# Reading the interface of a minibinder, mutation by mutation

The target is a Bro-N domain-containing protein from Bacteroidaceae.

Target sequence: MYEQKQKVVNHPLFGEIQVSQGEKGNTLYRAATVAERIGISDYKSYVGKTIKSYSIKIPKVNGLGYTTKMPIKFVDEDGIRSMLLIVCEQKIHRAMKDYKTQLTKL

Starting binder sequence: SPEDFLEILLRGARALVSAKPEEREEAAREVYEELRAFAEERGAGDFDEYMSEEEFVRQLTSLSIIRALDAALDIFEAFAQ

The predicted pose of the binder on its target:
Amino acid sequence: MYEQKQKVVNHPLFGEIQVSQGEKGNTLYRAATVAERIGISDYKSYVGKTIKSYSIKIPKVNGLGYTTKMPIKFVDEDGIRSMLLIVCEQKIHRAMKDYKTQLTKL
Amino acid sequence: SPEDFLEILLRGARALVSAKPEEREEAAREVYEELRAFAEERGAGDFDEYMSEEEFVRQLTSLSIIRALDAALDIFEAFAQ
């Protein structure tokens, strides 16, 4: 039996976010929502590649009335920390680039 | 150089994320000490007057790491005159 319950919780950092329970009883978070809330514009180049993802098939009724299962990607807390590091790196690199640009405009 | 401050911050953030959960507090203290030493070497006074070690470590070890980063970047602007 692999039916996983998904629910929407109100997270202090992410607001309303869909969560699921992982195999070890840990919480999994919808990756797209985490990315949107912390500001990662290209999260798909990281999630499922350098950041471990968990694909959970969620039933959806399509426009023809058929039920399909859409794979939705989730991340665990370590994945969230890795996504947060990406934002940190982007901010630091931007600050560094802006500082260097300021120096070259005599 | 102000660039060196940002390099310290970047290296520290990477080290913190790779640290085991039980080691994160000590890793955060090491980041603070390195930033403080850099600021003092440049004659910027006591870094602790800008942000206490306890507050920096608390923010850096939580999922609020971006808030700690933003505070550090504010301090960076004070050095990059």

All structures and binding effects here are inferred by computation, not observed in experiments.

## 1. p.Ala44Val + p.Leu63Phe + p.Phe79Leu

Do these binder mutations increase binding, decrease it, or leave it unchanged? They increase it, by prediction. In a binder loop, Leu63 lies against target Leu13, Ile80, Arg81 and Leu84. Phenylalanine keeps these neighbors and also reaches target Phe14 and Glu77, although binder Arg24 loses its salt bridge to target Asp78.

Binder positions 44 and 79 make no lasting target contact before or after. A ring filling a largely hydrophobic patch is a plausible explanation, but the mutations are not separated here. All three carry forward into the parent, the best design so far.

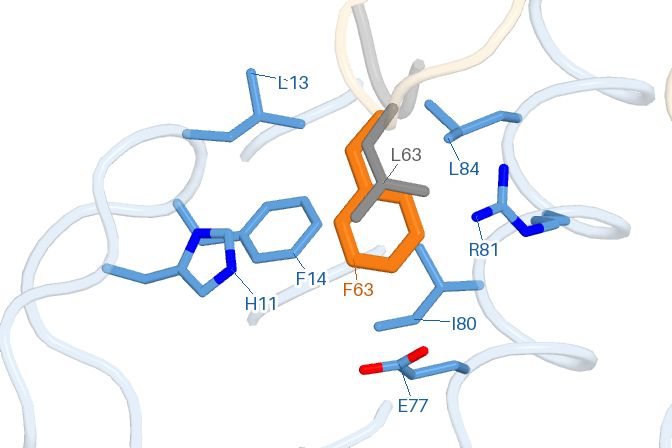
p.Leu63Phe near target Leu13, Phe14, Ile80 and Leu84, with the old side chain gray, the new one orange and target residues blue. Each close-up shows one of several predicted models, with close polar atoms joined by dashes; the description keeps to bonds found in a majority of the models.

## 2. p.Phe63Ser

Would p.Phe63Ser make a stronger or a weaker binder? Much weaker, the prediction says. Of the ring's target neighbors, small, polar serine retains only Leu13. This mutation comes alone, so position 63 clearly matters, probably because it covers nonpolar surface. The parent stays.

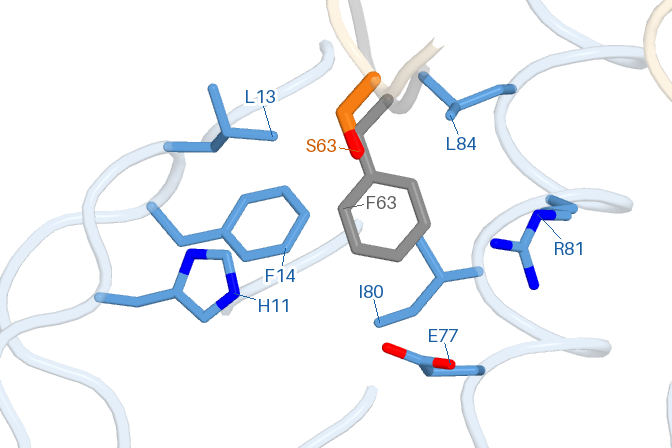
p.Phe63Ser beside target Leu13, Phe14, Ile80 and Leu84.

## 3. p.Leu6Ser

Is p.Leu6Ser harmful or helpful? Very harmful to predicted binding. Leu6, on the binder's first helix, rests against target Ile92, Ala95 and Met96. With serine, the complex cannot be modelled reliably, so there are no new contacts to read. Leucine likely serves as a hydrophobic anchor, and it is kept.

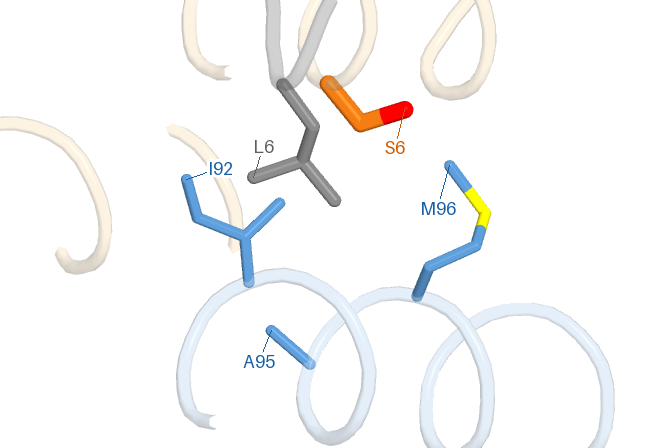
p.Leu6Ser with target Ile92, Ala95 and Met96.

## 4. p.Leu69Val

Is p.Leu69Val an improvement or a regression from the parent? An improvement in computed binding. On the binder's fourth helix, Leu69 touches target Cys88, Lys91 and Ile92, while the shorter valine gives up Lys91.

Elsewhere, binder Leu73 now meets target Lys91, binder Arg24 regains its salt bridge to target Asp78, and binder Thr61 forms a backbone hydrogen bond with target Arg81. Perhaps a beta-branched side chain lets the surfaces settle together better. This candidate becomes the parent.

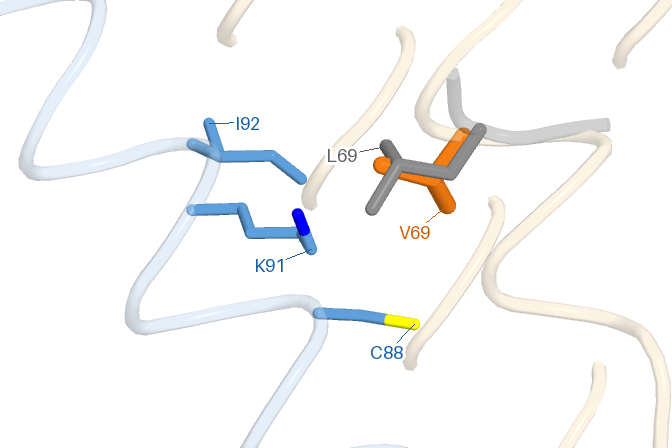
p.Leu69Val with target Cys88, Lys91 and Ile92.

## 5. p.Arg14His + p.Phe63Trp + p.Val69Glu

Does binding rise, fall or hold with this trio? It is predicted to fall sharply, and no trustworthy arrangement emerges. In the parent, binder Arg14 lies on target Leu85 and forms a salt bridge with target Glu89, which the shorter, mostly neutral histidine would struggle to match. Tryptophan may crowd position 63, and glutamate brings charge toward nonpolar target Cys88 and Ile92. Any of these could be responsible, and none is kept.

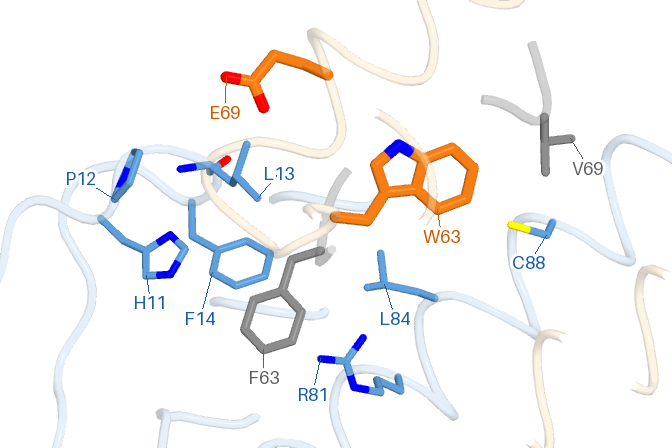
p.Phe63Trp and p.Val69Glu, laid onto the parent's pose, near target Leu13, Phe14, Leu84 and Cys88.

## 6. p.Asp48Glu + p.Phe63Leu + p.Leu73Phe

Would this candidate bind more strongly or more weakly? More weakly, in the model. Returning to leucine at 63 forfeits target Phe14. Binder Phe73 adds target Ile92 to the existing Lys91 contact, but binder Leu6 and Val69 both lose Ile92, as though displaced. Loop position 48 has no stable target contact either way. We cannot divide the blame, and the parent stands.

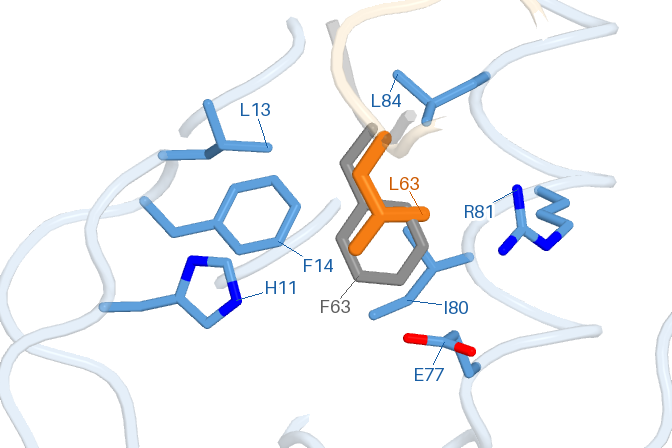
p.Phe63Leu among target Leu13, Phe14, Ile80 and Leu84.

## 7. p.Ser18Arg

Does p.Ser18Arg hurt or help? Neither, according to the prediction. At this first-helix position, neither serine nor arginine engages the target consistently, so the added charge presumably has no partner there. Ser18 stays.

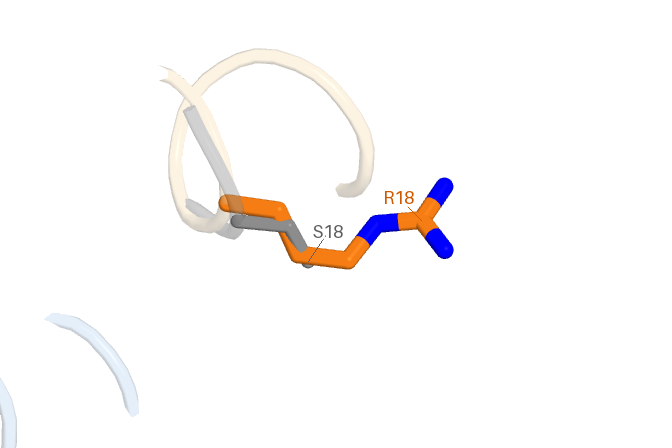
p.Ser18Arg, with no target residue near enough to draw.

## 8. p.Pro2Ile + p.Leu10Met + p.Phe63His

For binding, is this a step forward or back? A large predicted step back, with the binder's placement left uncertain. In the parent, binder Pro2 touches target Tyr99, and binder Leu10 touches target Glu89 and Ile92. Both replacements remain nonpolar but change shape, while histidine puts a smaller, more polar ring at 63. That polarity may suit the patch poorly, though the cause is unresolved. All three are dropped.

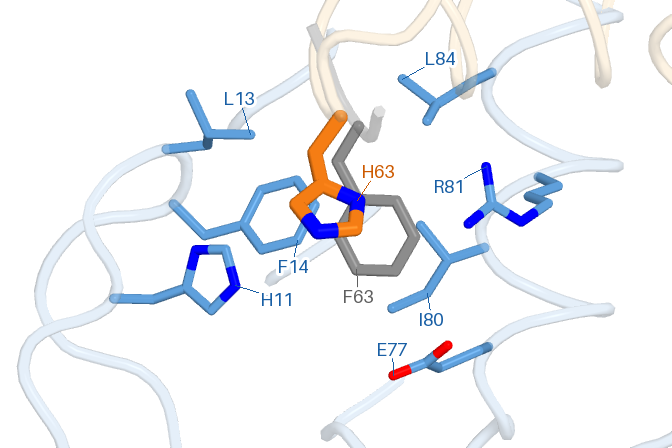
p.Phe63His, laid onto the parent's pose, near target Leu13, Phe14, Ile80 and Leu84.

## 9. p.Leu6Arg + p.Leu9Phe + p.Phe63Tyr

Is binding increased, decreased or unchanged? Greatly decreased, as computed, and again no dependable complex results. Arginine puts a charge in place of the binder's Leu6 anchor, phenylalanine enlarges Leu9, which touches target Ile92, and tyrosine adds a hydroxyl at 63. Candidate 3 makes position 6 a suspect, but does not clear the others. The parent remains.

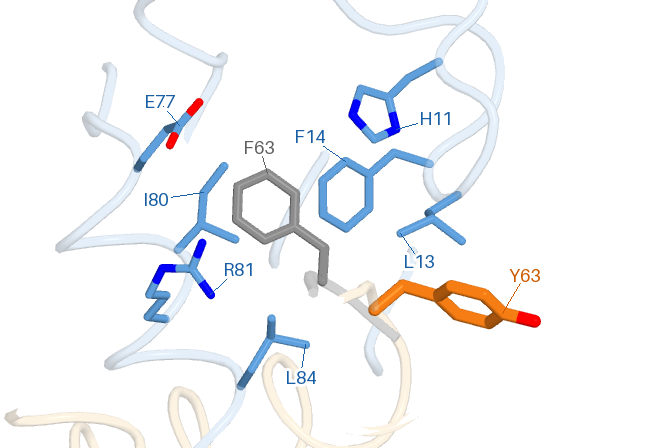
p.Phe63Tyr, laid onto the parent's pose, near target Leu13, Phe14, Glu77 and Ile80.

## 10. p.Phe63Trp + p.Ile66Met + p.Phe76Val

Should we expect a stronger or a weaker binder? A far weaker one is predicted. Despite its size, Trp63 keeps only target Leu13, suggesting that it cannot sit where phenylalanine does. On the fourth helix, Met66 holds target Leu84 and Val87 but trades Lys91 for Ile38, and Val76 loses Phe76's contacts with target Ala95 and Tyr99. Packing thus thins at both ends of the interface, and the trio is discarded.

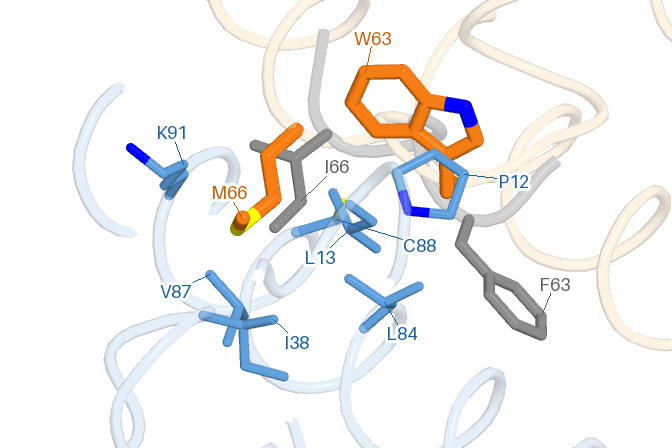
p.Phe63Trp and p.Ile66Met with target Leu13, Ile38, Leu84 and Val87.

## 11. p.Pro2Met + p.Leu10Phe + p.Val69Thr

Are these mutations harmful or helpful? Markedly harmful to modelled binding. Binder Met2 still meets target Tyr99, and Phe10 still meets target Glu89 and Ile92. Thr69, shaped like valine but polar, keeps target Cys88 and loses Ile92. Binder Phe63 also shifts from target Phe14 toward His11, and Thr61's hydrogen bond disappears. These modest changes do not fully explain so large a drop. The parent is retained.

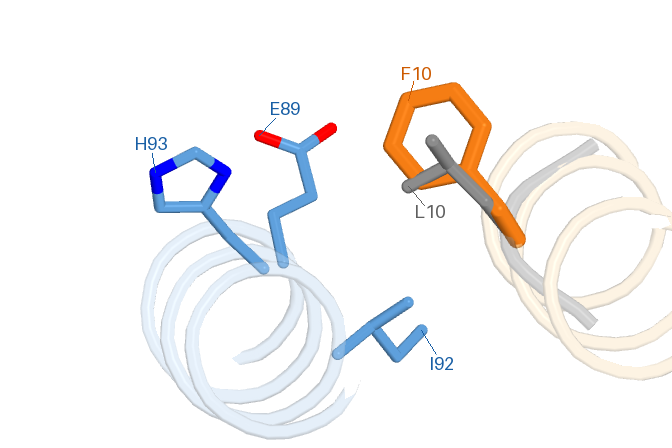
p.Leu10Phe with target Glu89, Ile92 and His93.

## 12. p.Ile66Lys

Does p.Ile66Lys improve on the parent or regress? It regresses in predicted binding. Ile66 lies against target Leu84, Val87 and Lys91. Lysine keeps only the last, bringing positive charges together. Lost hydrophobic packing and repulsion probably both contribute, so Ile66 stays.

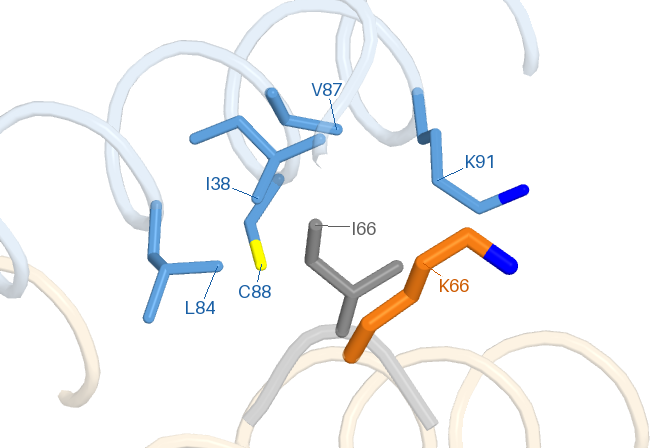
p.Ile66Lys with target Leu84, Val87 and Lys91.

## 13. p.Leu10Lys + p.Ala13Leu + p.Phe63Gly

Does binding go up, go down or stay level? The prediction has it going down. Binder Lys10 only grazes target Glu89 and Ile92, and Gly63 scarcely reaches target Leu13. On the first helix, Leu13 of the binder extends alanine's faint contact with target Leu85 to Cys88 and Ile92, just as faintly. Why losing the ring costs less here than in candidate 2 is unclear from the contacts. Nothing carries forward.

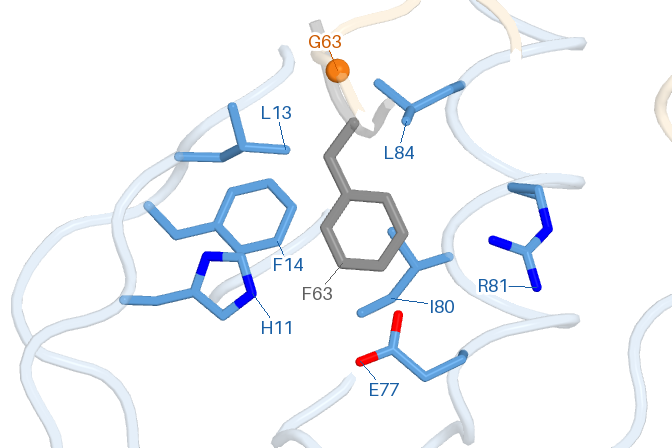
p.Phe63Gly near target Leu13, Phe14, Ile80 and Leu84.

## 14. p.Asp70Gln

Would p.Asp70Gln strengthen or weaken binding? Neither, as the two are predicted to be about equivalent. Asp70, on the fourth helix, forms a salt bridge with target Lys91, which neutral glutamine merely brushes. Binder Leu73 meanwhile picks up target Ile92. The bridge may contribute little, or the new packing may offset its loss. Asp70 remains.

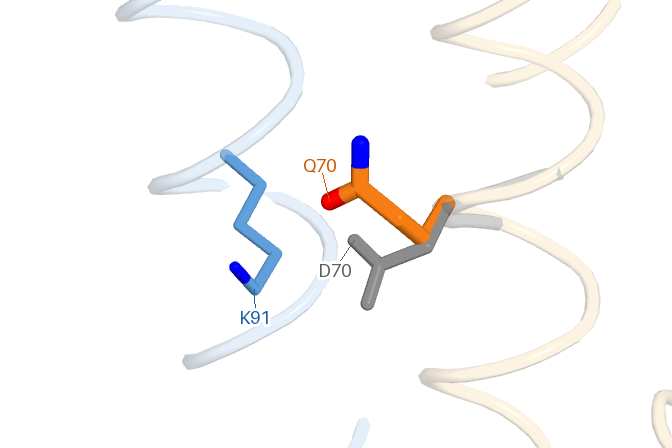
p.Asp70Gln beside target Lys91.

## 15. p.Leu10Gln + p.Ser62Pro + p.Ser64Gln

Is this combination damaging or useful? Severely damaging to computed binding. Polar Gln10 makes only slight contact with target Glu89 and Ile92. In the binder's loop, Pro62 swaps serine's light touch on target Arg81 for packing against Leu84, while Gln64 loses a light touch on target Leu13. Binder Arg24 and Thr61 lose their target contacts too. Proline may reshape the loop, but its effect is not isolated. The parent holds.

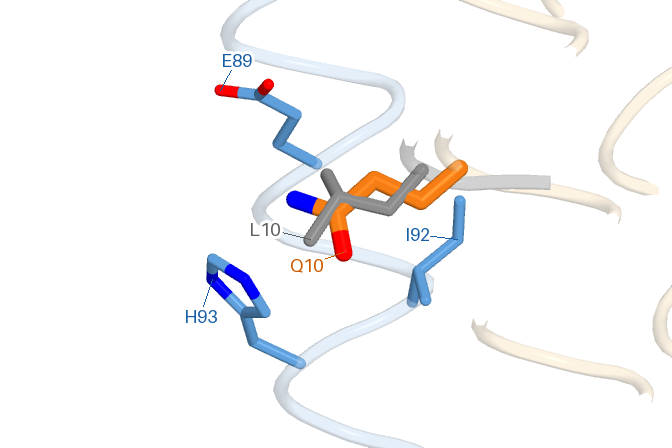
p.Leu10Gln with target Glu89, Ile92 and His93.

## 16. p.Val17Trp

Is p.Val17Trp an advance or a setback? A setback for predicted binding. Val17, on the first helix, sits against target Arg81 and Leu85, and tryptophan adds Ser82. However, binder Arg24 loses target Asp78 and Arg81, and Thr61's hydrogen bond goes. The bulky ring seems to gain its contact at its neighbors' expense, so Val17 stays.

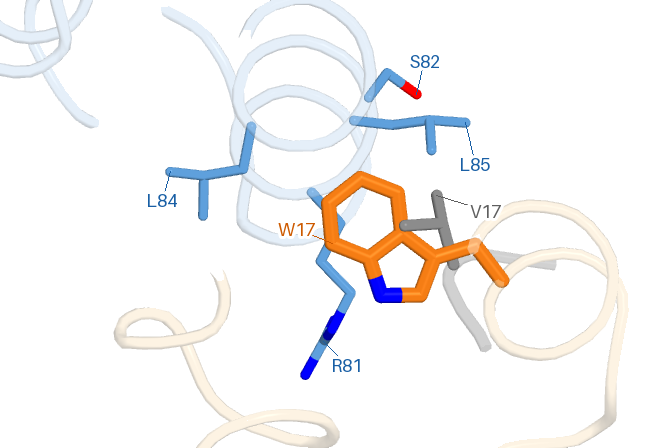
p.Val17Trp with target Arg81, Ser82 and Leu85.

## 17. p.Ile65Met

Does p.Ile65Met raise binding, lower it or leave it alone? It raises predicted binding. At this fourth-helix position, both residues touch target Leu84 and Cys88, so the contacts do not explain the gain. Flexible, unbranched methionine may simply fit that surface better. This candidate becomes the parent.

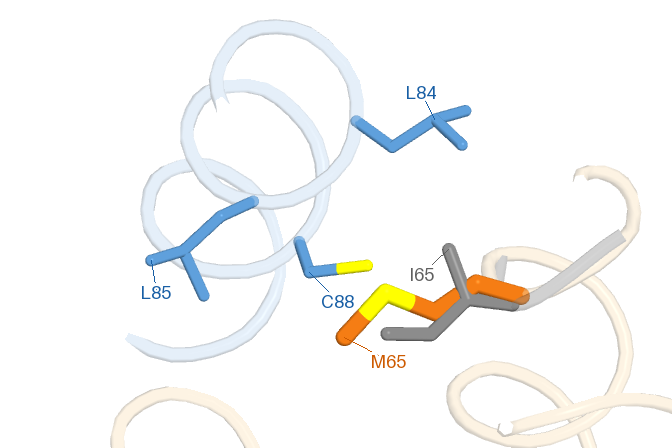
p.Ile65Met with target Leu84, Leu85 and Cys88.

## 18. p.Val69Ile

Would p.Val69Ile give a stronger or a weaker binder? Neither, since it is modelled as roughly equal. Isoleucine keeps target Cys88 but loses Ile92. Since it matches valine, which beat leucine, branching may matter more than size here. Val69 stays.

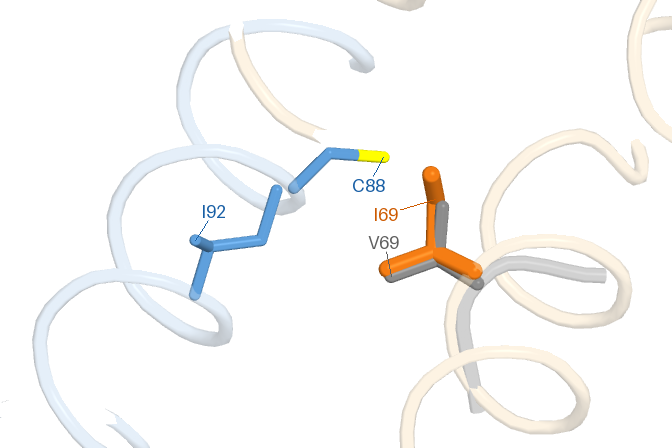
p.Val69Ile with target Cys88 and Ile92.

## What the target wants from a binder

The best design is candidate 17, carrying p.Ala44Val + p.Leu63Phe + p.Ile65Met + p.Leu69Val + p.Phe79Leu. Its interface is confidently modelled, and it is predicted to bind far better than the starting design.

Final binder sequence: SPEDFLEILLRGARALVSAKPEEREEAAREVYEELRAFAEERGVGDFDEYMSEEEFVRQLTSFSMIRAVDAALDIFEALAQ

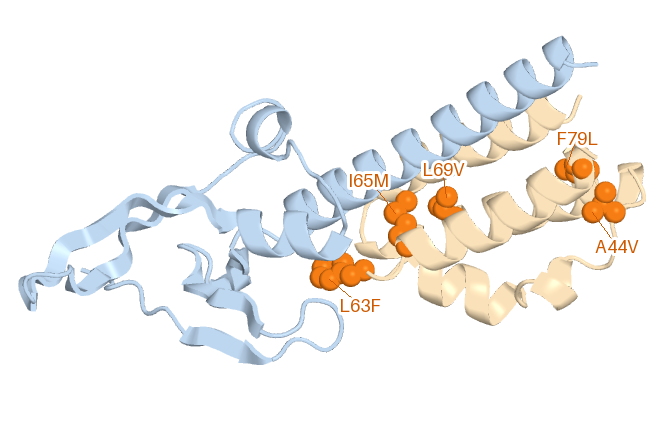
The final complex, with the target pale blue, the binder pale orange and side chains that differ from the start as orange spheres.

The predictions favor well-fitted hydrophobic side chains along the target's helical surface from Ile80 to Tyr99. They most clearly favor binder Phe63, against target Phe14, Ile80 and Leu84, and binder Leu6, against target Ile92, Ala95 and Met96. Between these anchors they favor methionine at binder position 65, isoleucine at 66, valine over tryptophan at 17, and valine or isoleucine at 69.

Binder Leu10 and Phe76, and the salt bridges from binder Arg14 and Arg24, look worth keeping, though none is tested by mutating it alone. Binder positions 18 and 70 each tolerate the substitution tried.

The predictions argue against serine at either anchor, a positive charge at 66 beside target Lys91, and extra bulk at 17. Other rings at 63 fare poorly as well, but only in combination with further mutations.